The binder covers a surface where a helix lies beside a β-strand, presenting aromatic and aliphatic side chains among a few polar and charged ones. This surface belongs to a bacterial protein containing a prokaryotic glutathione synthetase ATP-binding domain, and the binder is a nanobody of 120 residues. Every structure and binding outcome here is computed, not measured.

The target sequence is: MIQKYIPEIVEGDKRILLIDGVPMEGAIARIPAEGELRGNLAAGASAVAKSLTTQDKWICDQVGPRLKELGLSLVGLDVIGDYLTEVNVTSPTCFREYKSLCDIDVASDFLDCLETKLT

The starting nanobody is: EVQLVESGGGVVQPGGSLRLSCAASGFTAPLIVMYWYRQAAGIERELIASIFSHGTTRYVDSVKGRFTISRDNSENTMYLQMNSLRAEDTGLYYCAAIFLSAERGAEKYWGQGTLVTVSS

Structure prediction before any mutation:
């Protein structure tokens, strides 16, 4: 993934996970390691829990209903500053970070979502 | 086939104006968000403005007050009005957008770019 330059990247990017169009009650900021331009946990970036800002909530309100309508049950948004930069549906990450930093069990909530859809 | 096509680039003098267009075609639903990026020679492509389908806009500081992004959802077209152009605004300007679909999930599309040259 080639990430486009946005000045706010030096403060890290944020992952916000949504289940069935509803955001988790927190975000995971991935702060780039010294000398890197993007947050990559495998490349030594660190993770910090953050509350959703008003702009984060607004972004989720713009995309969440459409995600639910389309049946995209687990989605990660990447946000730099106030900009939505990516929508990830194939393999959203940060489950471990949500559990350890936010006390949110995304995997359990996702499985509950899937069980509801199968019934 | 889906595509984004930019137009309106050209050569202008410092202080001049240009209006860029990005025509979106082949999409079966409105694009949730559209972007303008620019790329000067030897520099990474940078986001300069964004607009959501409901009309909310964001700008980077270097273009605030000089550039205006807008969109016409009925024609599926986005615009960038560029005023008070400076030499540092020279570059290739790209349209980008995020499209959501049940079949393919989420996809980010790019146009081919339109060249803006600001020189005396």

Residues are numbered sequentially along each chain, not by an antibody scheme. On the target, the helix carries W58, Q62, V63, R66, L67 and L70, the strand runs from Y83 through V87, and L72, D82 and V89 lie in loops. Each variant is made from the best design so far and compared with it, and all mutations are in the binder.

The first variant carries A29E in CDR1, where the alanine only grazes target R66. Applied to the starting design, the mutation is predicted to disfavor binding. The variant cannot be placed reliably on the target, so the contacts of the glutamate are unknown. An acid near an arginine might be expected to form a salt bridge, but proximity alone is apparently not enough.

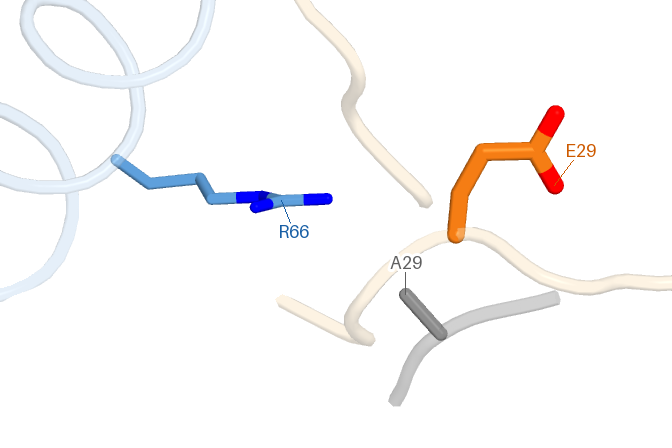
A29E is overlaid on the earlier pose beside target R66, with the old side chain in gray, the new one in orange and the target in blue. Each close-up shows one of several predicted models, with close polar atoms joined by dashes; the text goes by what most predictions agree on, which may be fewer bonds.

The next variant combines A29E with R58Y in CDR2 and G105I in CDR3. Binder A29 grazes target R66, R58 lies against target D82 and Y83 and forms a salt bridge with D82, and G105 brushes target L72 and V89. After these mutations, the binder is expected to hold the target more loosely than the starting design does. No dependable pose emerges. Tyrosine cannot preserve the salt bridge, but A29E is unfavorable by itself, so the effects of the other two mutations remain uncertain.

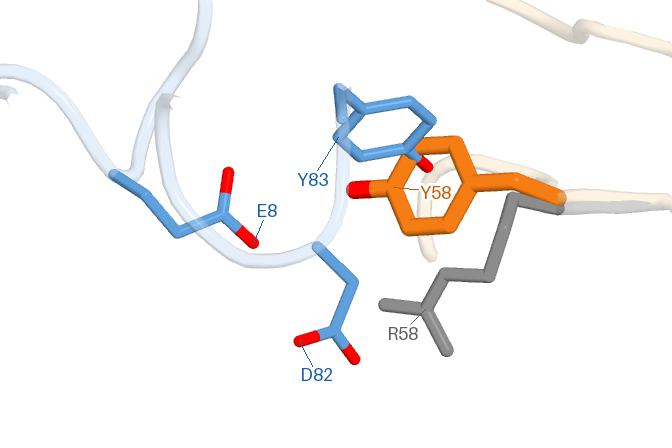
R58Y is overlaid on the earlier pose near target E8, D82 and Y83.

A102L enlarges a CDR3 alanine that lightly touches target L70. Introduced into the starting design, it produces a predicted loss in binding. Two leucines can pack well together, but the modelled complex is too uncertain to show whether these do. The position may have little use for extra bulk.

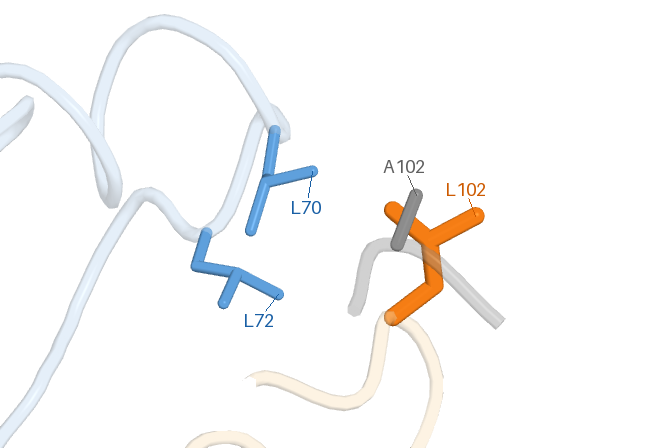
A102L is shown on the earlier pose with target L72 and L70.

G105V puts a branched side chain on the CDR3 glycine that brushes target L72 and V89. The mutation is computed to disfavor binding, and it leaves the placement of the binder unresolved. Glycine fits tight spaces and adopts backbone angles that are costly for valine, and either property could matter here.

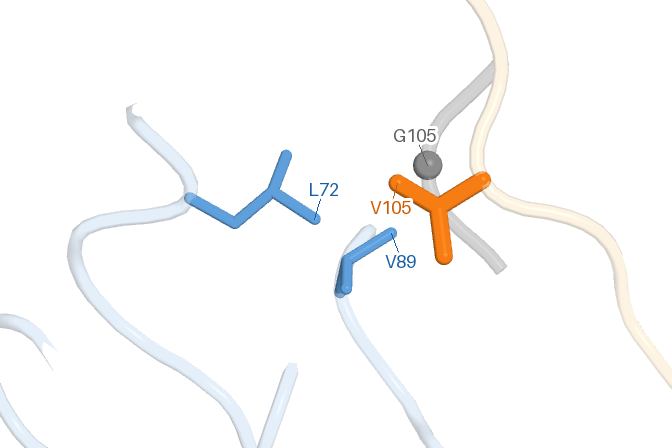
G105V is laid onto the earlier pose beside target L72 and V89.

G105A adds just a methyl group to the same glycine, next to target L72 and V89. After this mutation, the binder is predicted to hold on more loosely than the starting design does. Again there is no trustworthy pose. Since alanine and valine both fall short, the likely requirement is glycine itself, for its flexibility or its lack of a side chain.

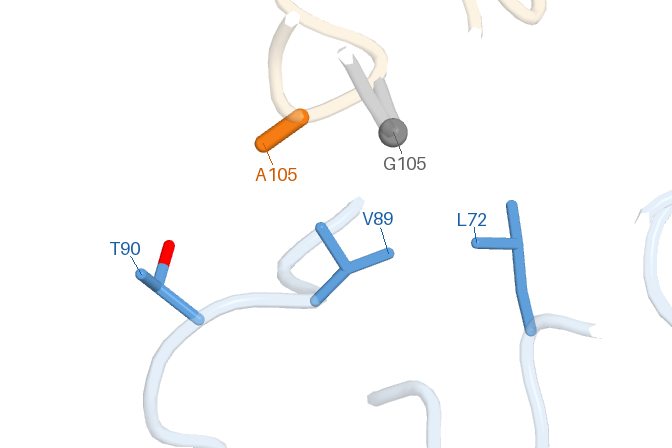
G105A appears on the earlier pose with target L72, V89 and T90.

Y35F removes the hydroxyl from a CDR1 tyrosine that forms a hydrogen bond to the backbone of target L84. In the starting design, it produces a loss in predicted binding. The new contacts are uncertain, but phenylalanine keeps the ring and cannot make that bond, which points to the hydroxyl as a useful part of the residue.

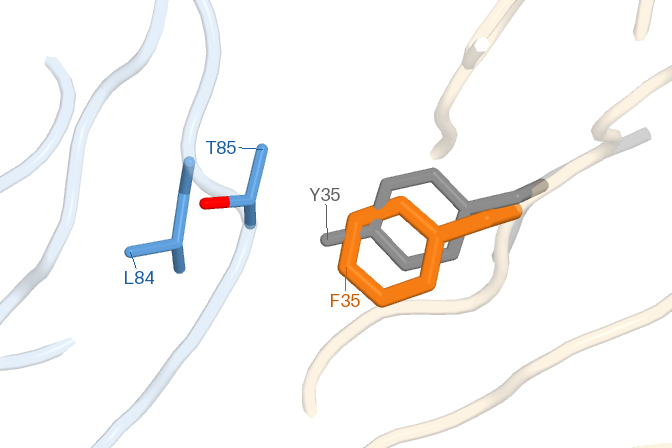
Y35F is shown beside target L84 and T85.

A29R places a long, positively charged side chain where the CDR1 alanine grazes target R66. Applied to the starting design, it is predicted to favor binding, and this variant becomes the best design so far. The arginine makes only glancing contact with target R66 and L70. These contacts do not explain the gain, particularly as two arginines would ordinarily repel each other.

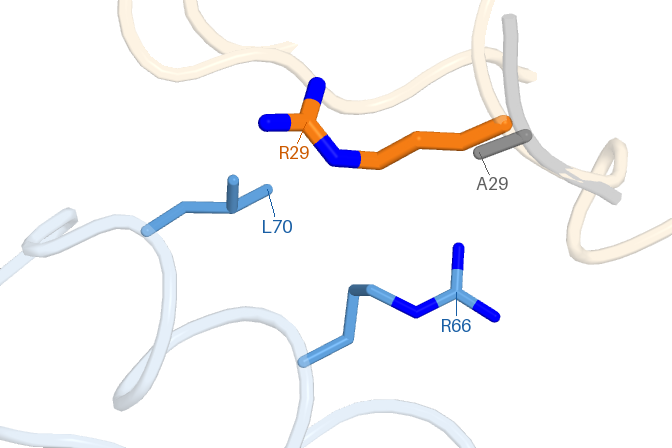
A29R is shown with target R66 and L70.

With A29R carried forward, H54T replaces a CDR2 histidine that forms a hydrogen bond to target Q62. After the mutation, the binder is expected to hold the target far more loosely than the best design so far does. The threonine cannot be located with confidence. In this background, the shorter side chain may be unable to make up for the bond that histidine provides.

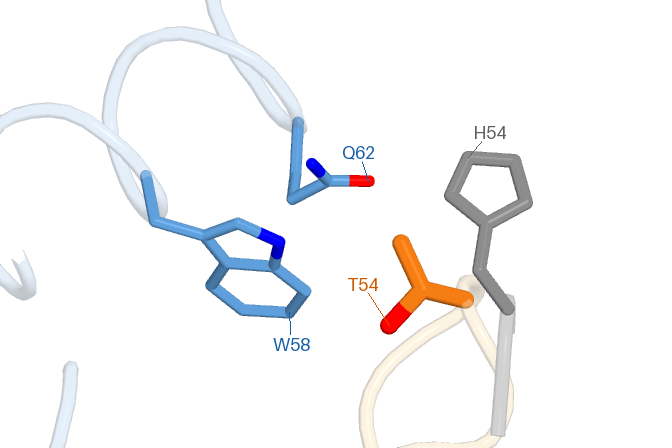
H54T is overlaid on the earlier pose near target W58 and Q62.

A102M offers a flexible, unbranched side chain in place of the CDR3 alanine at the edge of target L70. Introduced into the best design so far, it produces a large predicted loss in binding, with no well-defined pose. Leucine and methionine differ in shape yet both do worse than alanine, which suggests that size is the difficulty.

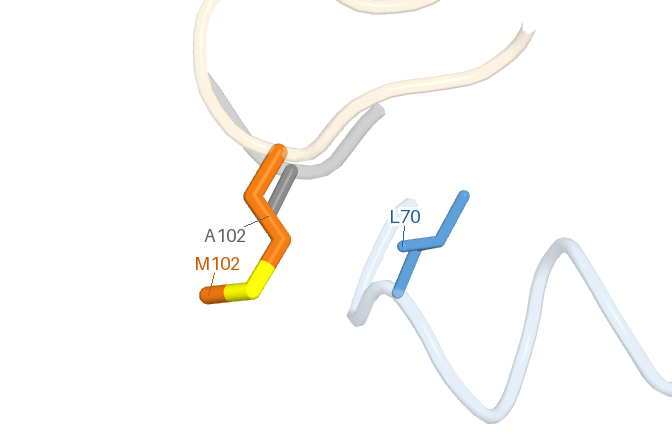
A102M is shown next to target L70.

R58W exchanges a charged CDR2 side chain for a large aromatic one, at a position that now rests against target Y83. The mutation is computed to disfavor binding strongly. The modelling gives no reliable arrangement, and so no evidence that the two rings stack. A rigid indole may fit poorly where a flexible, polar arginine can adapt.

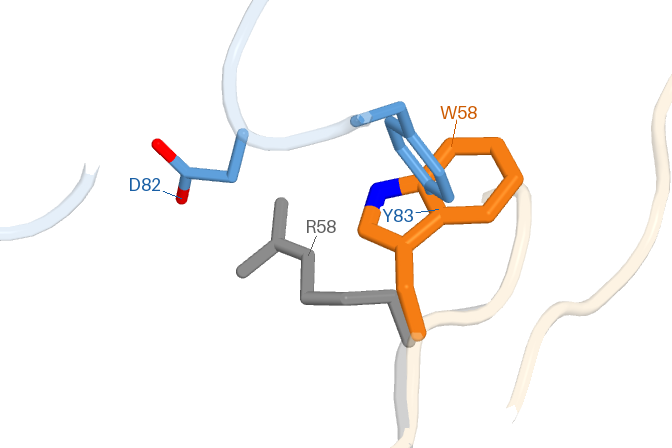
R58W is laid onto the earlier pose with target D82 and Y83.

Another variant changes all three CDRs, through R29S, T56S and L100F. Binder R29 skims target R66 and L70, T56 sits against target W58, and L100 packs against target R66 and L67. After these mutations, the predicted hold on the target is much looser than that of the best design so far. The new contacts cannot be established. Removing the favorable arginine, trimming the threonine and enlarging the leucine could each contribute, and this variant does not separate them.

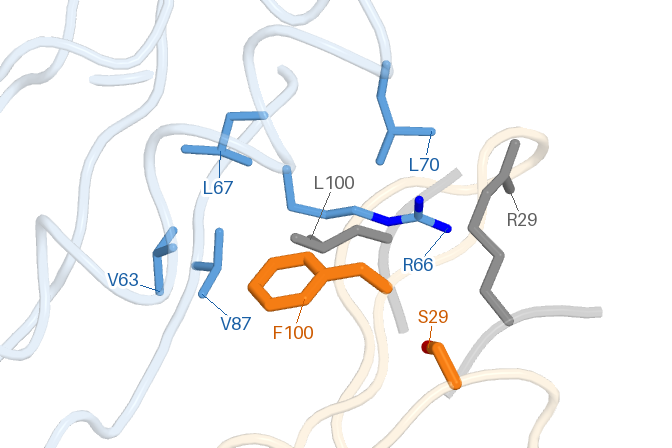
L100F and R29S are shown among target V63, R66, L67, L70 and V87.

P30T replaces a CDR1 proline whose backbone accepts a hydrogen bond from target R66. It produces a large loss in computed binding, and the position of the binder is left in doubt. Threonine has the same backbone carbonyl, so the proline may serve to restrain the loop and keep that group facing the target.

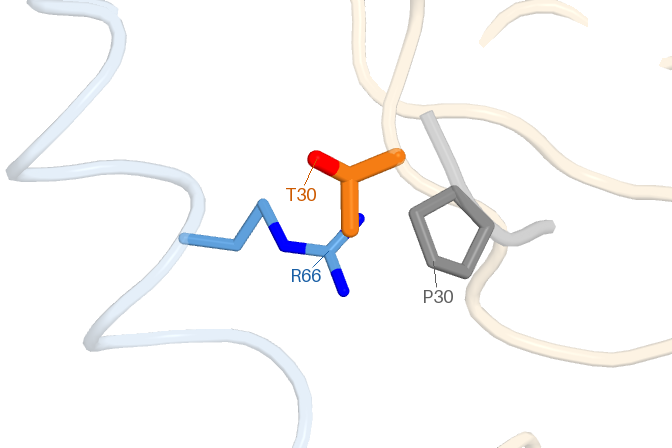
P30T appears on the earlier pose beside target R66.

The next variant joins I32D in CDR1 with T56G and Y59D in CDR2. Binder I32 has only marginal contact with target Q62, V63 and R66, T56 sits against target W58, and Y59 forms a hydrogen bond through its backbone to target Y83. Applied together, the mutations are predicted to favor binding, and all three are carried forward with A29R.

D32 now forms a salt bridge with target R66, G56 merely brushes target W58, and D59 keeps the backbone bond. Elsewhere, binder R29 settles against target R66 and binder F52 against target V63, while binder I98 loses its packing with target E86. The salt bridge is a plausible source of the gain, although no variant tests I32D alone.

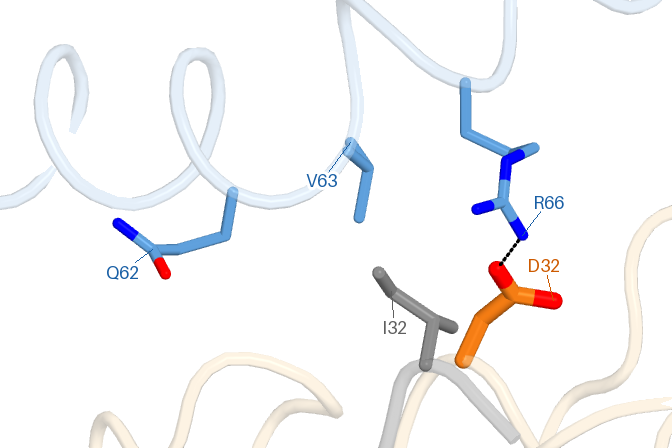
I32D is shown with target Q62, V63 and R66.

Y35V removes both the ring and the hydroxyl of the CDR1 tyrosine bonded to the backbone of target L84. After this mutation, the binder is modelled as holding on far more loosely than the best design so far. Valine makes no consistent contact with the target, and binder L100 no longer packs against target R66. Together with Y35F, this suggests that the position needs both the reach of tyrosine and its hydrogen bond.

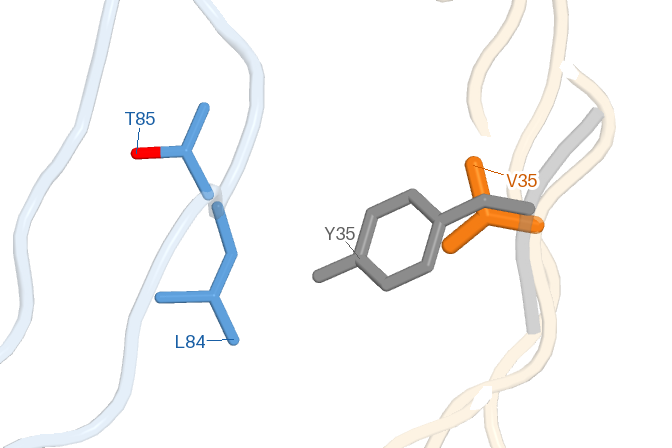
Y35V is shown near target L84 and T85.

G56M, R58M and L100W bring large hydrophobic side chains into CDR2 and CDR3. Beforehand, binder G56 brushes target W58, R58 lies against target Y83 and D82 and is salt-bridged to the latter, and L100 meets target R66 and L67. Introduced into the best design so far, the set produces a large predicted loss in binding. No pose is dependable enough to show why. The missing charge at position 58 and crowding at position 100 are both candidates, but no single mutation can be blamed.

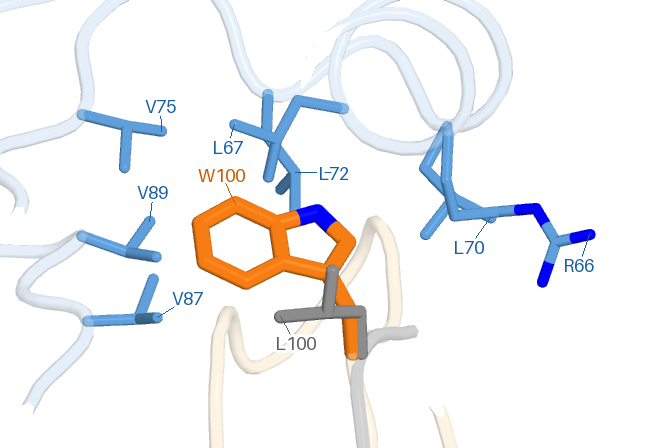
L100W is overlaid on the earlier pose among target R66, L67, L70, L72, V75, V87 and V89.

H54T is now made in the design that carries I32D, T56G and Y59D, where the CDR2 histidine only just reaches target Q62. Here the mutation is predicted to favor binding, and it is kept. The threonine packs against target Q62 and forms a hydrogen bond to it, although binder L100 loses its packing with target R66. Earlier, the same mutation removed a histidine that had a hydrogen bond of its own, whereas here it supplies a bond that is missing. The intervening mutations have probably altered how the loop meets the helix.

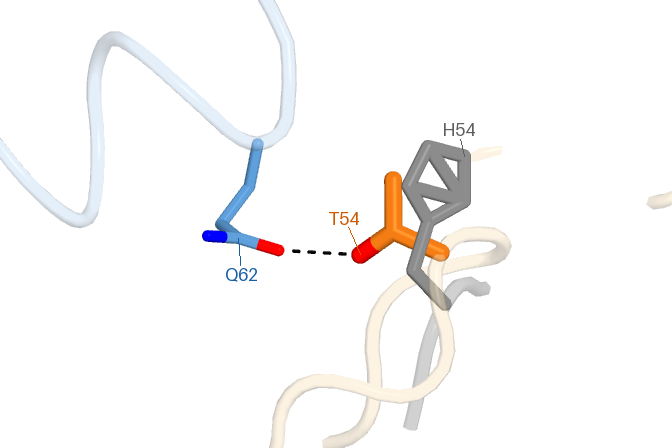
H54T is shown beside target Q62.

S101M lengthens a CDR3 serine that lightly touches target L70 and L72. After the mutation, the binder is expected to hold the target about as tightly as the best design so far does, and the serine stays. Methionine touches the same leucines just as lightly. Binder L100 regains its packing with target R66 while binder R58 loses its packing with target Q55, changes that may offset each other.

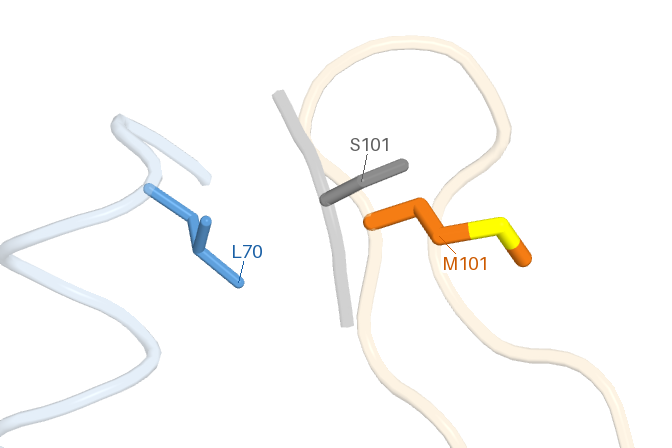
S101M is shown next to target L70.

The best design overall carries A29R, I32D, H54T, T56G and Y59D. It is predicted to bind far better than the starting nanobody, and its interface is modelled with moderate confidence.

Its sequence is: EVQLVESGGGVVQPGGSLRLSCAASGFTRPLDVMYWYRQAAGIERELIASIFSTGGTRDVDSVKGRFTISRDNSENTMYLQMNSLRAEDTGLYYCAAIFLSAERGAEKYWGQGTLVTVSS

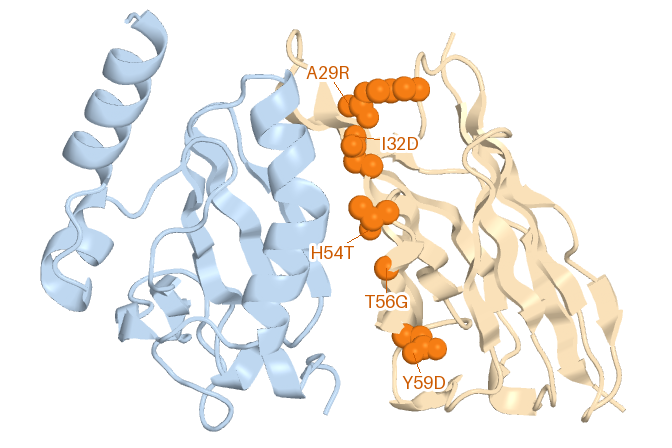
The whole final complex shows the target in pale blue and the binder in pale orange, with the side chains that differ from the start as orange spheres.

Along the target's strand, the predictions favor hydrogen bonds to the backbone, surrounded by nonpolar packing. Binder Y35 bonds to target L84 and binder K108 to target T85, while binder L47 and V60 cover target Y83, and binder I98, L100 and A106 gather around target V87. Along the helix, they favor an aromatic F52 against target W58, Q62 and V63, and a leucine at position 100 against target L67. Of these binder positions, only 35 is tested alone, and it prefers tyrosine.

The favored polar partners are an aspartate at binder position 32 for target R66, a threonine at 54 for target Q62, and an arginine at 58 that bonds to target Q55 and lies across target W58 and Y83. The threonine helps only in the design that also has D32, G56 and D59. Arginine is also preferred at binder position 29, despite the like charge of target R66. The predictions argue against glutamate at 29, tryptophan at 58, larger hydrophobic residues at 102, and the replacement of P30 or G105. On this surface, they favor well-placed polar bonds and the existing hydrophobic packing over added bulk.